The target is a ParB/Sulfiredoxin domain-containing protein: MRLEKIEVSKIKVGDRVRKDLGDIEGLARSIEDIGLLNPITVWRGGDGTYNLVAGERRLEACKRLGWEEIEAIVLEAGESEP

The starting antibody Fv, with heavy (HC) and light (LC) chains each numbered sequentially: VH: EVQLVESGGGLVQPGGSLRLSCAASGYTYRSSLTNWVRQAPGKGLEWVGWIVTRYGEPTYAADFKRRFTFSLDTSKSTAYLQMNSLRAEDTAVYYCAKIVKPGILISDRKIVWGQGTLVTVSS VL: DIQMTQSPSSLSASVGDRVTITCSASQDVFGILNWYQQKPGKAPKVLIYFVVFLLSGVPSRFSGSGSGTDFTLTISSLQPEDFATYYCQQIEFLPLTFGQGTKVEIK

Predicted structure:
Amino acid sequence: MRLEKIEVSKIKVGDRVRKDLGDIEGLARSIEDIGLLNPITVWRGGDGTYNLVAGERRLEACKRLGWEEIEAIVLEAGESEP
Amino acid sequence: EVQLVESGGGLVQPGGSLRLSCAASGYTYRSSLTNWVRQAPGKGLEWVGWIVTRYGEPTYAADFKRRFTFSLDTSKSTAYLQMNSLRAEDTAVYYCAKIVKPGILISDRKIVWGQGTLVTVSS
Amino acid sequence: DIQMTQSPSSLSASVGDRVTITCSASQDVFGILNWYQQKPGKAPKVLIYFVVFLLSGVPSRFSGSGSGTDFTLTISSLQPEDFATYYCQQIEFLPLTFGQGTKVEIK
């Protein structure tokens, strides 16, 4: 588990479990004002890609703000418990 | 360095009201988020809620939503906690805490706490 | 609301001991969990952000681990200044919630 700055374009969002993400414009405005407070969480994929685990609303808001990178907690494949 | 000083605590009777202040000094951001946290004597930490400076949008933990109100005076870099209809179980040290982000990375952030101000609700 | 349950609620240990404190969340918090240290009469201070990120200036004997709902704070060799109460806090979901605390006392 590591906190890393990763490229937004390399993050795969799997099958959407939520079709309506709610008020993304409000969230984007908040992120613009006070910054992103919590990282998203991803699994490290192969060949430099990542699979989103949590934070789809935060990721979408940051995309609307034009961010090319986002800070993420990166989980390693095959790791589970300490 | 950002410093936070709480004030306004004291002895108050049940049913009374008190307004706490959280004054920030030093390096501050145009927009910031101020947490309120309390700790009853001998007990753990309890999140009361937060307010975002720029929009003045408060969020309260459910138990406080009806009796506590957050507000701001941005000209004085001060956040306020108005407490009404106070009860004995509101006796606690009240802290304010701010997230300080000196760079663009989440990993560079710090949480700055004030020293706390004691509120005692007793007959 | 997400309940955070710490274990144990208190422990006694000697200088040099390895100490572990656990924190369980009632649901997955996706690694968005902090650890705090509080000494009597003082405000809490942050030791660890996001399970494993040790704040600058915090001694390396402190470490965090865990994922999903179960998290651990470890002090590899307890020092006199480490006798304090420790709290976990999840910050992913509103309302933010703390564990009940773990008091580490001198044996």

All structures and effects here are predictions; none comes from measurement.

## Round 1

HC I106 lies against target L36, N38, P39 and E71, HC D108 has no steady partner, and LC G31 grazes target I73. Is this binder improved by HC I106→P/HC D108→N/LC G31→F?

Result: It appears not; predicted binding is about the same, and the start remains our template.

LC F31 reaches target M1, T41, I73, L75 and P82, but the pose shifts and HC P106 only brushes target L3. Gains and losses may cancel.

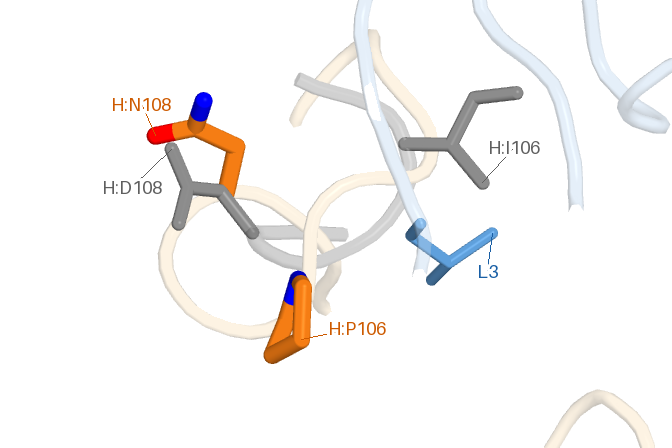
HC I106→P/HC D108→N near target L3, old binder overlaid on the new pose, with old side chains gray, new ones orange and target residues blue. The close-ups each come from a single predicted structure, whose polar contacts are dashed; only those that persist from model to model count as bonds in the text.

## Round 2

HC S32 grazes target I34, and HC R54 forms a salt bridge with D33. LC F30 meets target T41, V53 and A54, while LC G31 skims I73. How would affinity compare after HC S32→F/HC R54→K/LC F30→W/LC G31→N?

Result: Predicted affinity is lower than the template's.

The lysine keeps the salt bridge but loses packing against target D33. The tryptophan retains the old partners, the phenylalanine meets I34 and L37, and the asparagine meets M1. These contacts do not readily explain the drop.

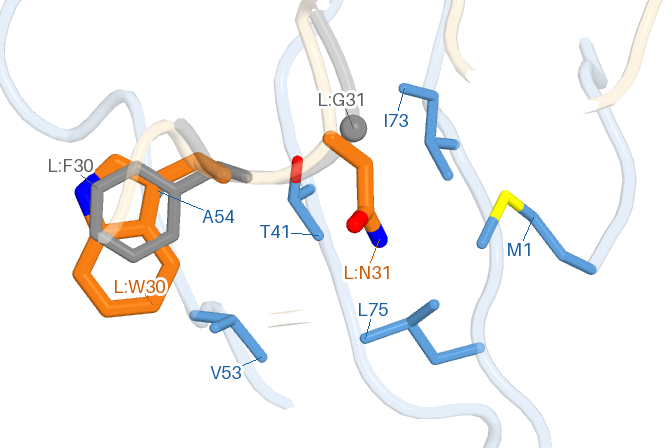
LC F30→W/LC G31→N beside target M1, T41, V53 and A54.

## Round 3

HC L105 rests on target K5 and E71, LC G31 skims I73, and LC V51 touches M1. Does HC L105→Y/LC G31→F/LC V51→T help, hurt or do neither?

Result: It helps predicted binding, and this becomes the template.

HC Y105 keeps the leucine's partners, LC T51 loses steady contact, and LC F31 covers target M1, T41, I73 and L75. Burying this largely hydrophobic patch under a ring plausibly helps, though no mutation is tested alone.

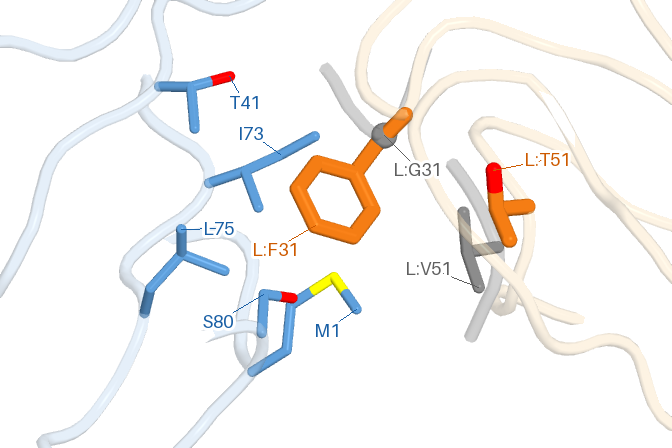
LC G31→F/LC V51→T beside target M1, T41, I73 and L75.

## Round 4

HC W50 and HC I99 graze target L37, HC V52 grazes D33, and HC I106 spans the target's L36–P39 loop and E71. Would HC W50→L/HC V52→E/HC I99→M/HC I106→M leave binding unaffected?

Result: No, binding is predicted to drop.

HC E52 hydrogen-bonds to target S30 but sits near D33, where like charges probably repel. HC M99 gains packing on target L37, while HC M106 leaves the loop for L3, keeping E71.

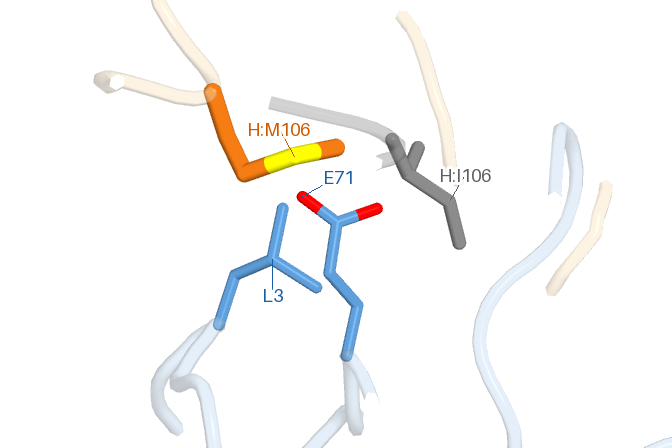
HC I106→M near target L3 and E71, old binder overlaid on the new pose.

## Round 5

HC R54 leans on target D33, LC F31 covers the hydrophobic patch, and LC F50 lies against target N38 and P39. Does HC R54→M/LC F31→P/LC F50→V make a better binder?

Result: No, the prediction is a far worse one.

The methionine loses target D33, the proline L75, and the valine N38, though it gains I73. Removing two aromatic rings and a positive charge near an aspartate could weaken both packing and attraction.

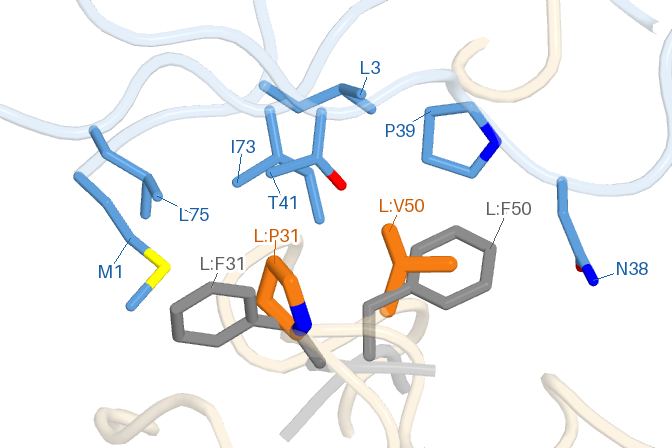
LC F31→P/LC F50→V beside target M1, N38, P39, I73 and L75.

## Round 6

HC R54 contacts target D33, HC I104 has no steady partner, and LC E92 forms a salt bridge with target R58. Does HC R54→Y/HC I104→K/LC E92→P raise binding?

Result: It doesn't; it lowers predicted binding sharply.

The binder cannot be placed reliably, so its new contacts are unknown. Proline cannot supply that salt bridge and may distort the loop, but the other mutations could also contribute.

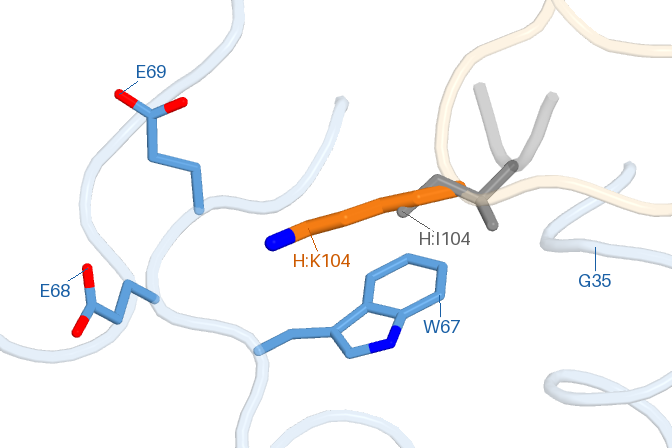
HC I104→K with target G35, W67, E68 and E69.

## Round 7

HC S31 hydrogen-bonds to target D33, HC I106 spans L36–P39 and E71, and LC I32 rests on N38 and P39. Is this binder improved by HC S31→T/HC I106→F/LC I32→V?

Result: It appears not; modelled binding worsens greatly.

HC T31 bonds to the backbone of target D33 but no longer its side chain. HC F106 meets target L3, L37 and E71, and LC V32 loses P39. Thinner coverage of the target loop may be responsible.

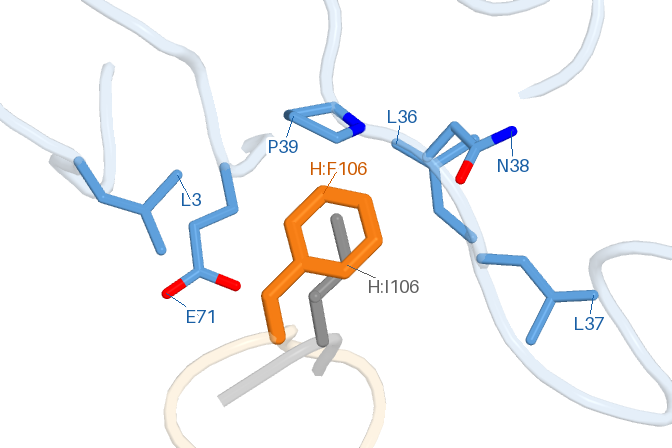
HC I106→F beside target L3, L36–P39 and E71.

## Round 8

HC S107 grazes target E71, and HC R109 hydrogen-bonds to the L37 backbone. LC F50 covers target N38 and P39, and LC I91 bonds through its backbone to N38. How would affinity compare after HC S107→Y/HC R109→K/LC F50→E/LC I91→F?

Result: Predicted affinity is far below the template's.

No trustworthy pose emerges. Three residues holding the same target loop change together, and placing glutamate's charge where a ring meets proline may be costly.

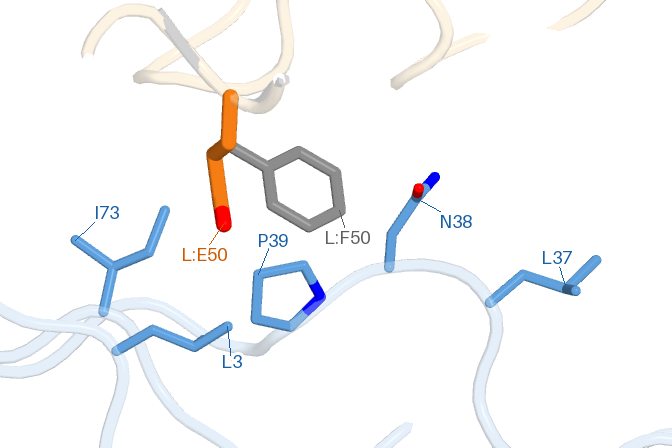
LC F50→E overlaid on the template's pose, near target L37, N38, P39 and I73.

## Round 9

HC Y105 touches target K5 and E71, LC F31 covers the hydrophobic patch, and LC I32 meets target N38 and P39. Is HC Y105→F/LC F31→W/LC I32→V helpful, harmful or neutral?

Result: It hurts predicted binding badly.

HC F105 keeps both partners, while LC W31 trades target I73 for P82. LC V32 loses target P39, as in round 7, suggesting that valine is too short here, although neither round isolates it.

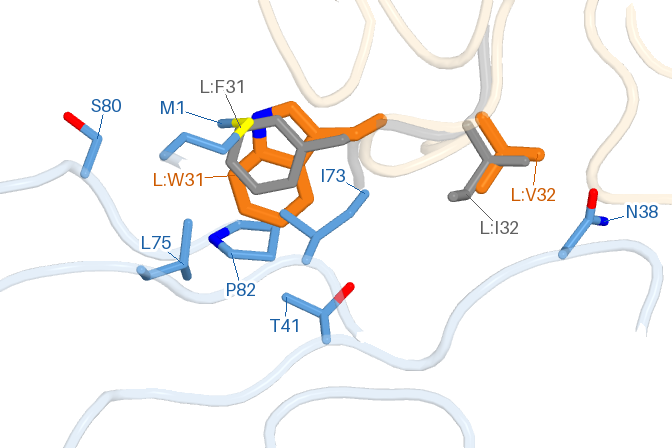
LC F31→W/LC I32→V beside target M1, N38, I73, L75 and P82.

## Round 10

HC Y55 rests on target R29 and D33, HC I99 grazes L37, and HC I106 spans L36–P39 and E71. Would HC Y55→S/HC I99→N/HC I106→T leave binding unaffected?

Result: Yes, computed binding is essentially unchanged, and the template stays.

HC S55 hydrogen-bonds to target D33, while the other two lack steady contacts. Other residues may compensate: HC L33 and HC W50 settle against target L37, and HC R109 forms a salt bridge with E71.

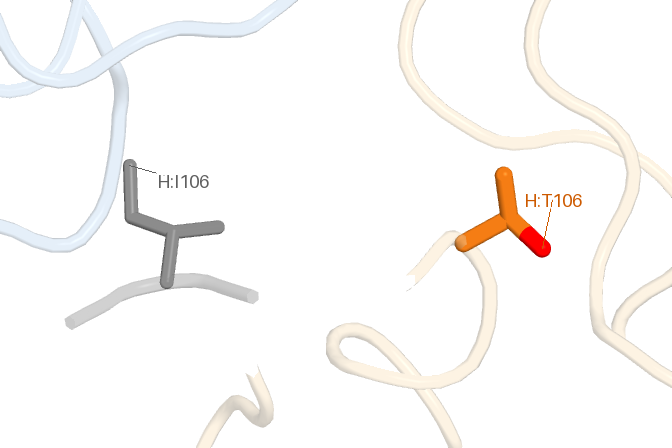
HC I106→T, old binder overlaid on the new pose, with no target residue in drawing range.

## Round 11

HC Y105 meets target K5 and E71, and HC S107 grazes E71. LC F53 lies on target R2 and L3, and LC I91 bonds to N38. Does HC Y105→Q/HC S107→F/LC F53→L/LC I91→V make a better binder?

Result: No, it is predicted to be worse.

HC Q105 and LC L53 make only glancing contact, HC F107 gains target L3, and LC V91 keeps the backbone bond. Losing the packing of two rings may outweigh adding one.

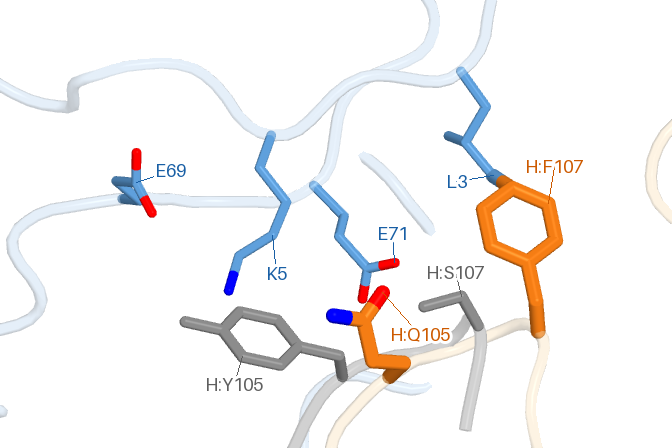
HC Y105→Q/HC S107→F beside target L3, K5, E69 and E71.

## Round 12

HC V52 grazes target D33, and HC I104 has no steady partner. LC F30 touches target A54, and LC I32 meets N38 and P39. Does HC V52→T/HC I104→M/LC F30→G/LC I32→M raise binding?

Result: It does in the prediction, and this becomes the template.

HC T52 hydrogen-bonds to target D33 and nestles against I34, while HC R54 and HC Y55 gain bonds to the same helix. LC M32 keeps both partners, LC G30 brushes target P82, and HC M104 remains unengaged. A small hydroxyl side chain probably suits the acidic helix, though the credit cannot be separated.

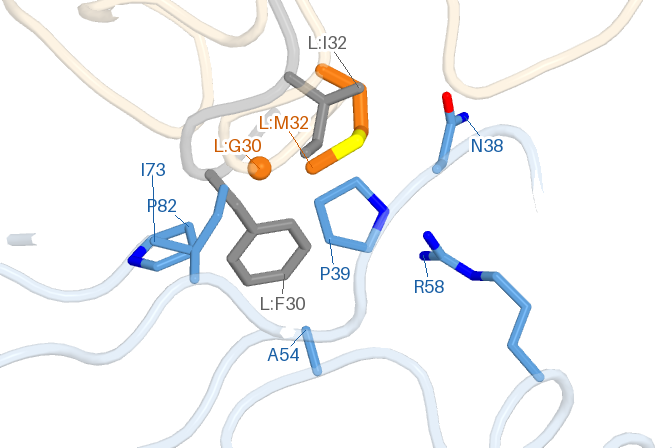
LC I32→M/LC F30→G beside target N38, P39, A54 and P82.

## Round 13

HC Y105 now lacks steady contact, and HC I106 touches target L3 and E71. LC F31 covers the target's hydrophobic patch and P82, and LC I91 bonds to N38. Is this binder improved by HC Y105→F/HC I106→P/LC F31→L/LC I91→V?

Result: It appears not; predicted binding hardly changes, so the template stays.

HC F105 reaches target K5, W67 and E69–E71, HC P106 covers L36–P39 and E71, and LC V91 keeps its bond. However, LC L31 loses target T41 and L75, and bonds to the helix disappear, perhaps offsetting the gains.

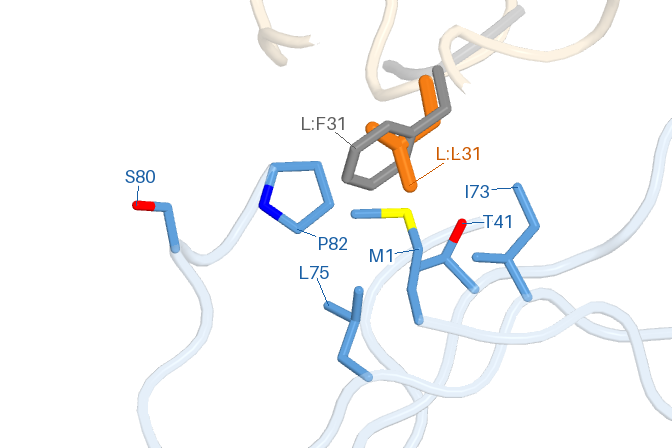
LC F31→L beside target M1, T41, I73, L75 and P82.

## Round 14

HC W50 rests on target L37, and HC T52 engages D33 and I34. HC Y105 has no steady partner, and LC D28 grazes target P82. How would affinity compare after HC W50→F/HC T52→K/HC Y105→W/LC D28→N?

Result: Predicted affinity is comparable, and the template stays.

HC W105 lies against target K5 and E69–E71, HC F50 loses L37, and HC K52 bonds to S30 instead of D33. Added packing may balance a looser hold on the helix.

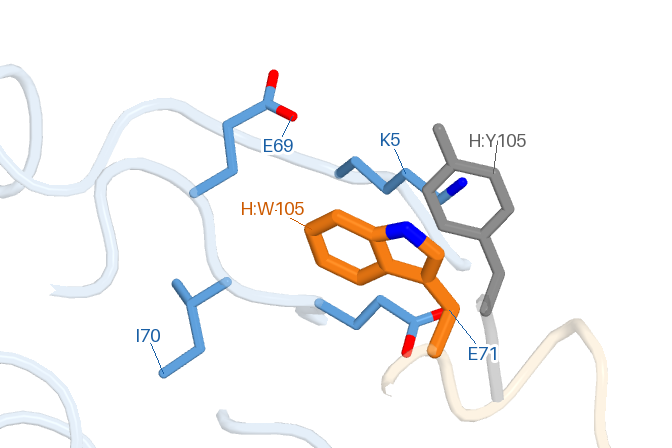
HC Y105→W beside target K5, E69, I70 and E71.

## Round 15

HC L33 touches target I34, and HC R109 bonds to the L37 backbone. LC G30 grazes target P82, and LC F53 covers M1, R2, L3 and I73. Does HC L33→R/HC R109→K/LC G30→L/LC F53→Y help, hurt or do neither?

Result: It hurts predicted binding severely.

There is no dependable pose to inspect. Adding polar groups at largely hydrophobic contacts may be costly, and lysine may not reproduce arginine's hydrogen bonding.

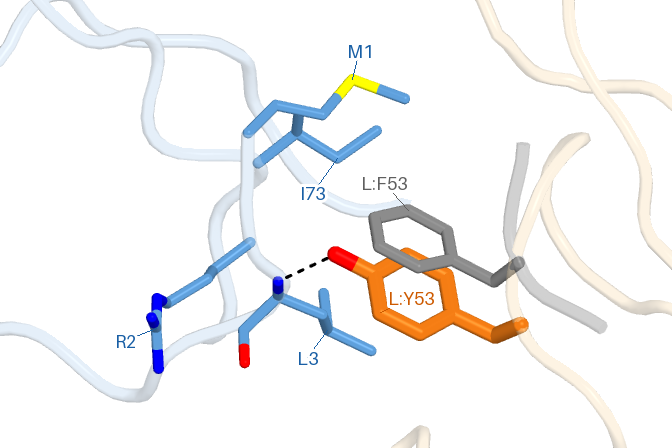
LC F53→Y with target M1, R2, L3 and I73.

## What the predictions favor

The best design carries the mutations of rounds 3 and 12: VH: EVQLVESGGGLVQPGGSLRLSCAASGYTYRSSLTNWVRQAPGKGLEWVGWITTRYGEPTYAADFKRRFTFSLDTSKSTAYLQMNSLRAEDTAVYYCAKIVKPGMYISDRKIVWGQGTLVTVSS VL: DIQMTQSPSSLSASVGDRVTITCSASQDVGFMLNWYQQKPGKAPKVLIYFTVFLLSGVPSRFSGSGSGTDFTLTISSLQPEDFATYYCQQIEFLPLTFGQGTKVEIK

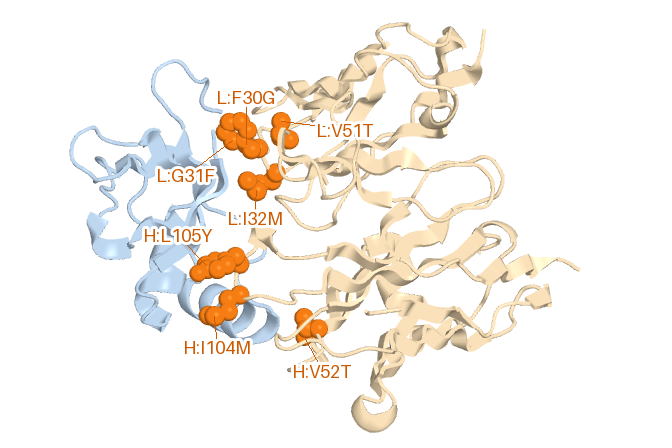
The final complex, target pale blue and binder pale orange, with side chains changed from the start as orange spheres.

The predictions favor phenylalanine at LC 31 and LC 53, covering the hydrophobic surface around target M1, L3, I73 and L75. At target N38 and P39, they favor a ring at LC 50 and isoleucine or methionine at LC 32. Hydrogen bonds from HC R109 and the LC 91 backbone hold the same loop.

The target's E32–I34 helix appears to suit hydrogen-bonding partners, namely HC T52, R54 and Y55, with hydrophobic HC L33 against I34. Salt bridges join HC E57 to target R29 and LC E92 to target R58. HC 105 and HC 106 seem more adaptable, and extra contacts there need not improve predicted affinity.

The predictions argue against valine at LC 32, lysine at HC 109, an acid at HC 52 or LC 50, proline at LC 92, and replacing HC R54. Each caution is an inference from mutations made in groups.